Mutating a minibinder against a Sutterella PEGA domain-containing protein

The target is a PEGA domain-containing protein from Sutterella.

Target sequence: MRRSAKFTVLGVLGTVLLLSGCTTYVSVASDPEGAVITSADGSETYGRAPVTIEYDRDTLEANLGKVPGFVATWPSGAKAATEAPYVVRDFKYGAQIELQRPADAPGLEEDLRFALEQAQERAKRAEADRRRLQLYYQGGWMHGPFFGPGFWYFP

Starting binder: GPERVLRRLFNRKVNKYADQGGPRAVLKRVLYAVADEYLREHPEERESFPALFRRVFRELAREYLAEQQ

The predicted pose of the binder on its target:
Amino acid sequence: MRRSAKFTVLGVLGTVLLLSGCTTYVSVASDPEGAVITSADGSETYGRAPVTIEYDRDTLEANLGKVPGFVATWPSGAKAATEAPYVVRDFKYGAQIELQRPADAPGLEEDLRFALEQAQERAKRAEADRRRLQLYYQGGWMHGPFFGPGFWYFP
Amino acid sequence: GPERVLRRLFNRKVNKYADQGGPRAVLKRVLYAVADEYLREHPEERESFPALFRRVFRELAREYLAEQQ
Repeated sequence: MRRSAKFTVLGVLGTVLLLSGCTTYVSVASDPEGAVITSADGSETYGRAPVTIEYDRDTLEANLGKVPGFVATWPSGAKAATEAPYVVRDFKYGAQIELQRPADAPGLEEDLRFALEQAQERAKRAEADRRRLQLYYQGGWMHGPFFGPGFWYFP
Repeated sequence: GPERVLRRLFNRKVNKYADQGGPRAVLKRVLYAVADEYLREHPEERESFPALFRRVFRELAREYLAEQQ
């Protein structure tokens, strides 16, 4: 049982990787931060902003860059949306979208308080990430002959 | 291959950090983010990674900088 299921999954993934071109990324953020991001057609929930959404580049190019669009919903129920369809214009580096909470929607204090909590959690994770990166560089491999000061100066 | 994985990671990290400064500031952030994620996902490649990363990242960075002009 486990052997045939594992082989089938590996075979499919291997085929997809060999046939796939590149991935186009779309980052969706909200201001205040922490809104839940969904597709405008209601078919997908992407999670709490900021989120990064992946598209197969070949499929996206064939569809002229069109994706369903995005809706941000804050804890108060306030909403903002992109155009639908949304058009991605840069297939190599993708798009960066920030959805703005309507200024006059009720519940601003609730949404700002939630955003503060999200920002505090992000700061804690950034501190932990910095400490982990320091461990990778303690051995000096980023400062050795292969990565010396000249690596950072591109002609 | 490893080059394709690094290109995918590079493009994703550029997307993530694109509005956080000038192109060179973006590349510095992308450098550490790509290296960190690749090594977490491929710990068995730690010994071979620096040479691969130096070659591939430099090419990707040159392309990026040329495109920002």

All structures here are computed, and each effect comes from a model's assessment of the predicted interface rather than from a measurement.

The mutation N11W, in the binder's first helix, makes binding less likely by the model. Neither the starting design nor this mutant settles into a reliable pose, so contacts cannot explain the difference. The starting design remains the parent sequence.

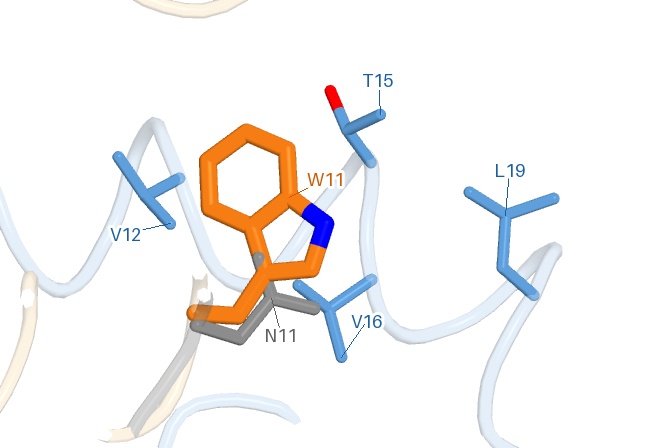
N11W near target V12, T15, V16 and L19, with the old binder laid onto the new pose; the old side chain is gray, the new one orange and the target's residues blue. Dashes in these pictures mark polar contacts in a single prediction; the text follows the consensus of the predictions, so the two can differ.

With E67D, in the third helix, the model finds the binder more likely to bind. A credible pose now appears, in which D67 forms a salt bridge with target K92 and both hydrogen bonds to and rests against target Y93. Aspartate keeps glutamate's charge on a shorter arm, which may position it better against this loop. This mutant becomes the parent sequence.

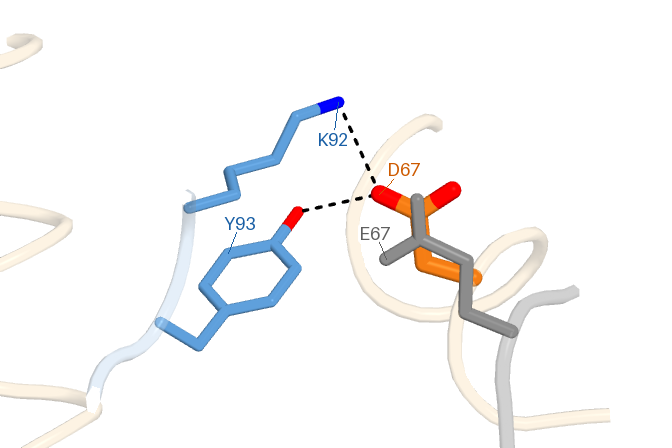
E67D with target K92 and Y93.

N11Y is more likely to bind, by the model. The asparagine only grazes target Y25, K92 and Y93, whereas the tyrosine packs against all three. Its ring probably fills space between the target's strand and loop, outweighing the contacts that binder R54, R58 and A61 lose with target F151 and F154. Y11 is carried forward.

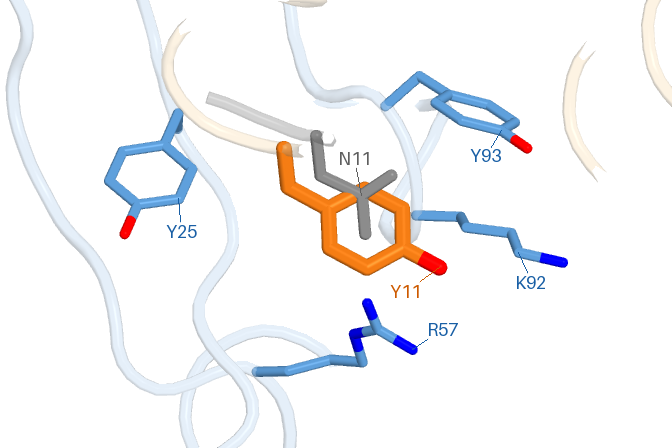
N11Y with target Y25, R57, K92 and Y93.

The mutant L27V/A61H/Y64L is predicted to be far less likely to bind, and has no dependable pose. In the parent sequence, L27 in the second helix brushes target W152, while in the third helix A61 has no consistent contact and Y64 lies against target Y93. Losing that aromatic pairing could be costly, but the three mutations cannot be separated here. All are dropped.

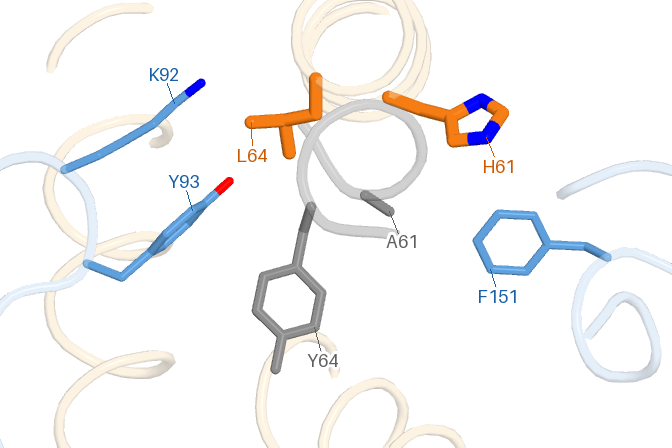
A61H and Y64L near target K92, Y93 and F151, with the mutant laid onto the parent sequence's pose.

R54V, in the third helix, leaves the binder much less likely to bind in the model. The arginine packs against target F146 and hydrogen bonds to its backbone. Valine touches target F146 and F147, but its side chain cannot make that bond, suggesting that hydrophobic contact alone is insufficient here. R54 stays.

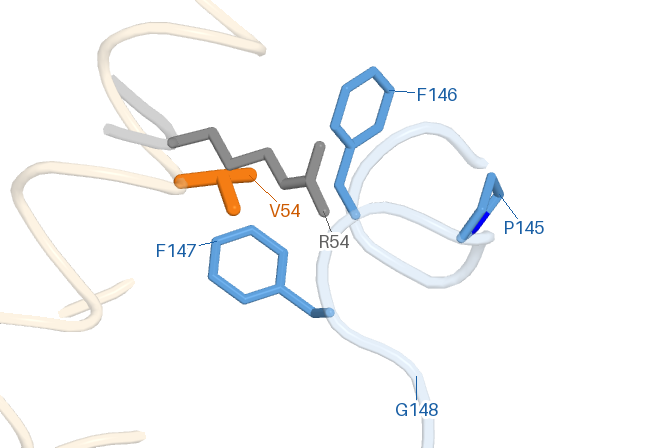
R54V with target P145, F146, F147 and G148.

For N15R/R58K, the model makes binding far less likely. The pose becomes unreliable, and both mutations are discarded. R58, in the third helix, has no stable partner in the parent sequence. N15, in the first, hydrogen bonds to the backbone of target Y25, S27, Y93 and A95 and to the S27 side chain. It also packs against target Y25 and makes a backbone hydrogen bond with target Q96. A long arginine probably cannot replace a compact amide that both donates and accepts bonds, although R58K may contribute.

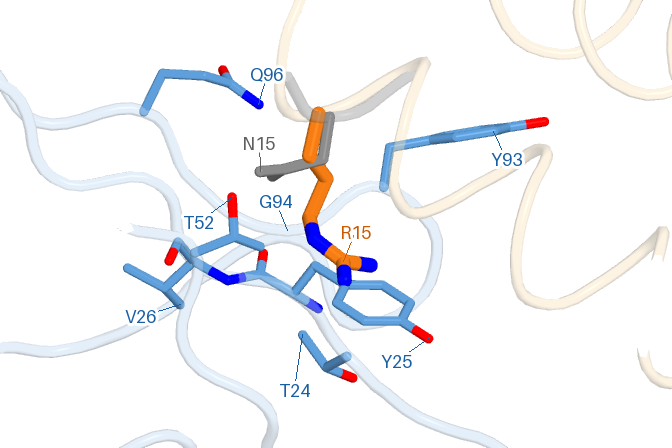
N15R near target T24, Y25, V26, T52, Y93, G94 and Q96, with the mutant laid onto the parent sequence's pose.

Y64W is much less likely to bind, according to the model. The tyrosine rests on target Y93, and with tryptophan no clear pose remains. An aromatic ring is apparently not enough, so its size or shape may matter. Y64 is retained.

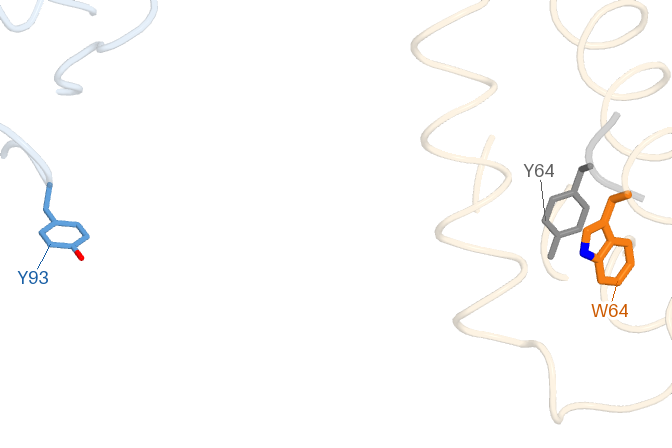
Y64W with target Y93.

P50Y/D67W is about as likely to bind as the parent sequence, by the model. In the third helix, Y50 packs against target W141 and F146 just as proline does. W67 gives up the salt bridge to target K92 and the hydrogen bond to Y93, but bonds to target D90 and packs against all three. Binder R54 and R58 also gain contacts around target F151 and Y153. Gains and losses may cancel, and the parent sequence stands.

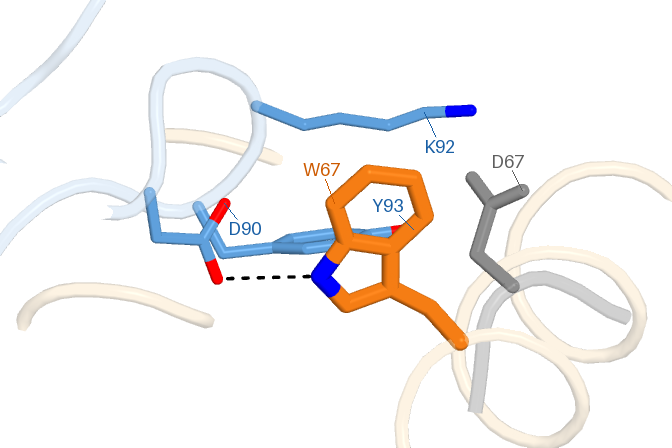
D67W with target D90, K92 and Y93.

F49Y/P50A also leaves the modelled likelihood of binding roughly unchanged. Y49 loses the phenylalanine's contact with target W141, and A50 only skims target W141 and F146. Meanwhile, binder R40 gains a salt bridge to target D129 and binder R46 a backbone hydrogen bond with target W141, which may compensate. Neither mutation is kept.

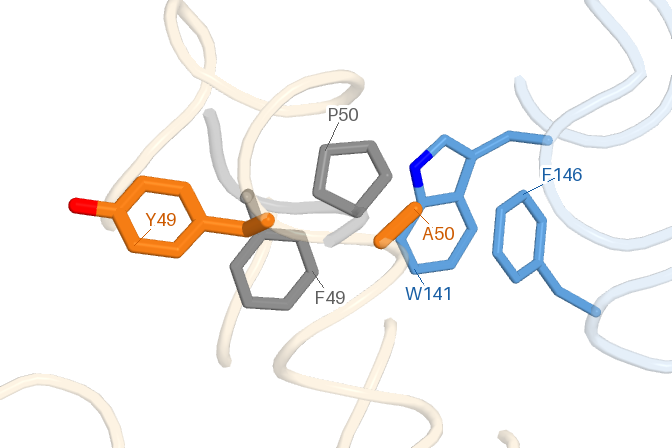
P50A and F49Y with target W141 and F146.

With E3K, early in the first helix, predicted binding becomes far less likely. The mutant has no trustworthy pose, yet the glutamate makes only glancing contact with target L18. The contacts do not explain the cost of this charge reversal, and E3 stays.

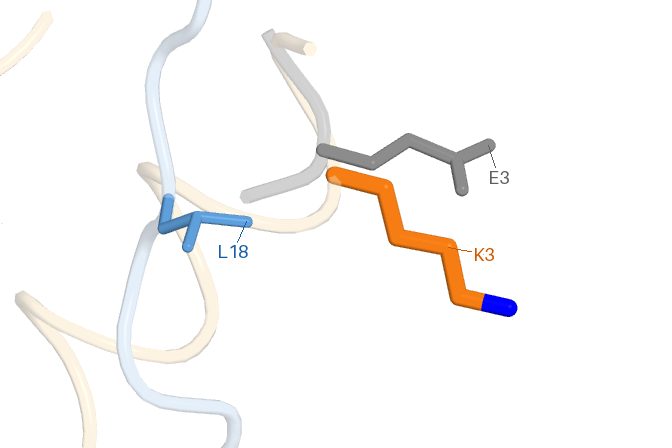
E3K with target L18.

The model rates R8K/L31F as more likely to bind. In the first helix, K8 preserves the arginine's salt bridge to target E54 and adds packing against target Y25. In the second, F31 keeps the leucine's contacts with target M142, F147 and W152 and also reaches F151. A larger ring plausibly suits this aromatic loop, where binder P50, A51 and R54 gain contacts too. Neither mutation can be credited alone, and both enter the parent sequence.

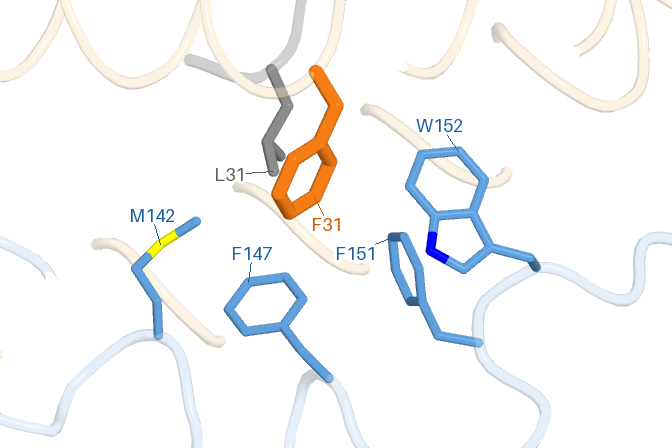
L31F with target M142, F147, F151 and W152.

L27A makes the binder far less likely to bind, by the model. Leucine and alanine both make only slight contact with target W152, but binder V14 loses its packing on target Y93, and binder P50 and A51 lose theirs on target F146. Leucine may support the arrangement of the binder's helices, which would also fit the result for the mutant containing L27V. L27 remains.

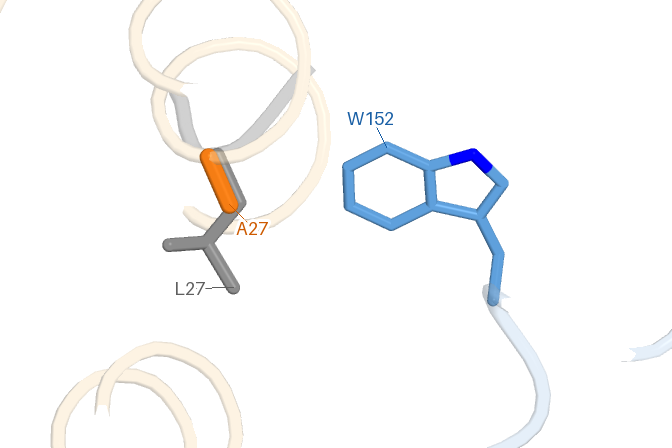
L27A with target W152.

D19A/D36N/R62K comes out of the model more likely to bind. A19, in a binder loop, loses a marginal contact with target Q96. N36, in the second helix, still packs against target L133 but trades a salt bridge with target R132 for a hydrogen bond to target Y137. K62, in the third, merely grazes target F154 and P155, where arginine packs against F154. The new hydrogen bond may help, but these contacts do not clearly account for the gain. All three mutations are carried forward.

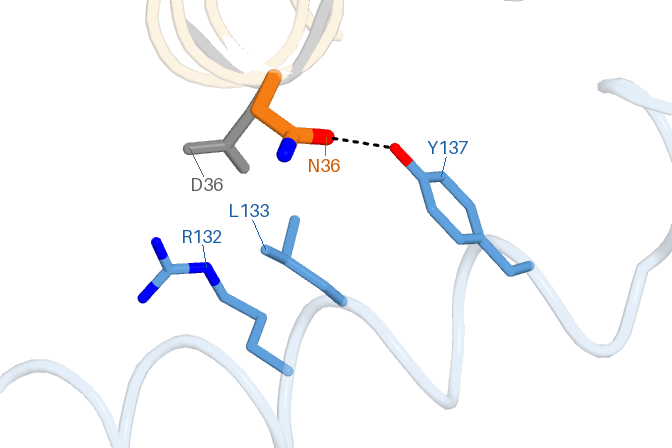
D36N with target R132, L133 and Y137.

F57L, in the third helix, is predicted to be less likely to bind. Phenylalanine packs against target F151 and W152, while leucine holds no lasting contact. Binder R24 and R54 also lose hydrogen bonds to the backbone of this loop, and binder A51 leaves target F146. The ring probably steadies the loop for these other contacts, and F57 is kept.

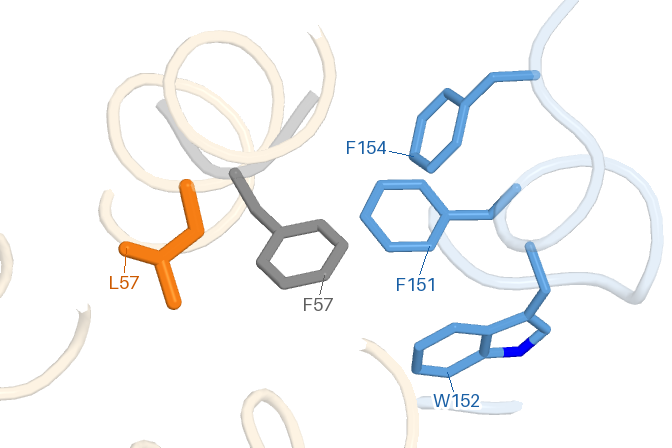
F57L with target F151, W152 and F154.

Y64V is far less likely to bind in the model's estimate. The well-defined pose disappears, along with the packing on target Y93. With valine, tryptophan and the leucine-containing mutant all faring poorly, the position seems to need tyrosine's particular fit. The parent sequence is unchanged.

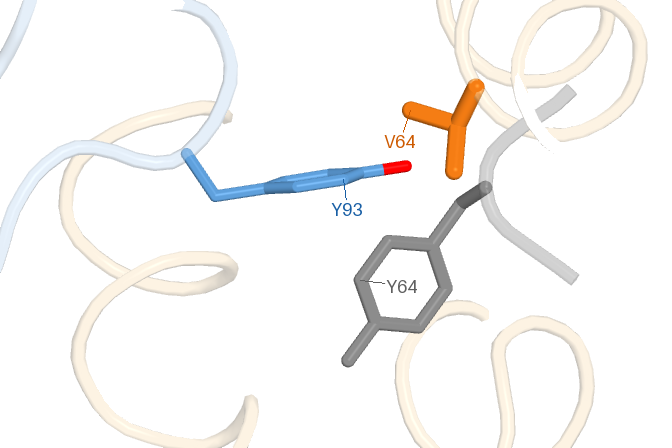
Y64V with target Y93.

For N15R/A19E, binding is again much less likely by the model, and no reliable pose is found. A19 has no steady target contact, whereas N15 holds its hydrogen bond network. Both mutants containing N15R lose the pose, which implicates that mutation, although it is never tested alone. Neither change is adopted.

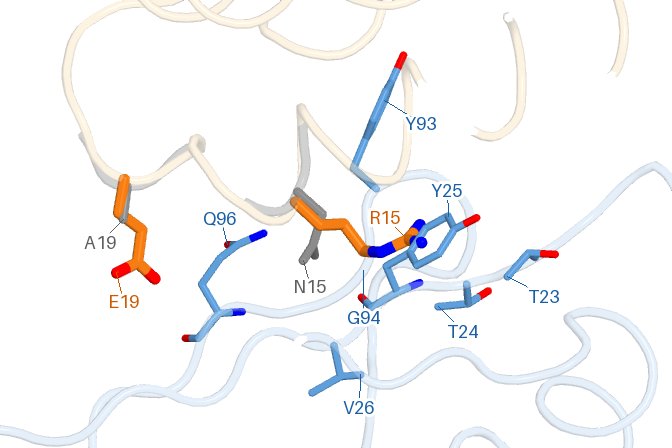
N15R and A19E near target T23, T24, Y25, V26, Y93, G94 and Q96, with the mutant laid onto the parent sequence's pose.

The best design overall carries R8K/N11Y/D19A/L31F/D36N/R62K/E67D. By the model, it is far more likely to bind than the starting design, and its interface is predicted with confidence.

Final binder: GPERVLRKLFYRKVNKYAAQGGPRAVLKRVFYAVANEYLREHPEERESFPALFRRVFRELAKEYLADQQ

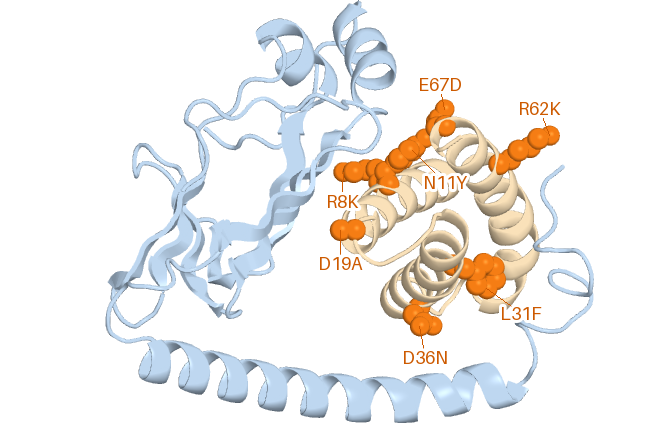
The final complex, with the target pale blue, the binder pale orange and side chains that differ from the start shown as orange spheres.

The predictions favor a binder that holds two main regions of this target. Around the strands and the K92–Y93 loop, they favor a small amide at binder position 15 for backbone hydrogen bonds, tyrosines at 11 and 64 against target Y93, a positive charge at 8 for target E54, and aspartate over glutamate at 67 beside target K92. Along the aromatic loop from target W141 to F154, they favor phenylalanines at binder positions 31 and 57 and an arginine at 54 that both packs and bonds to the backbone. Binder N36 adds a bond to target Y137, although its benefit, like that of K8 and F31, is seen only in combination.

Binder positions 49, 50 and 67 tolerate some change in the pairs tested. The predictions argue against smaller aliphatic side chains at 27, 54, 57 and 64, tryptophan at 64, lysine at 3 and, probably, arginine at 15. They also favor caution with residues such as binder E3 and L27, which appear to matter despite having little contact with the target.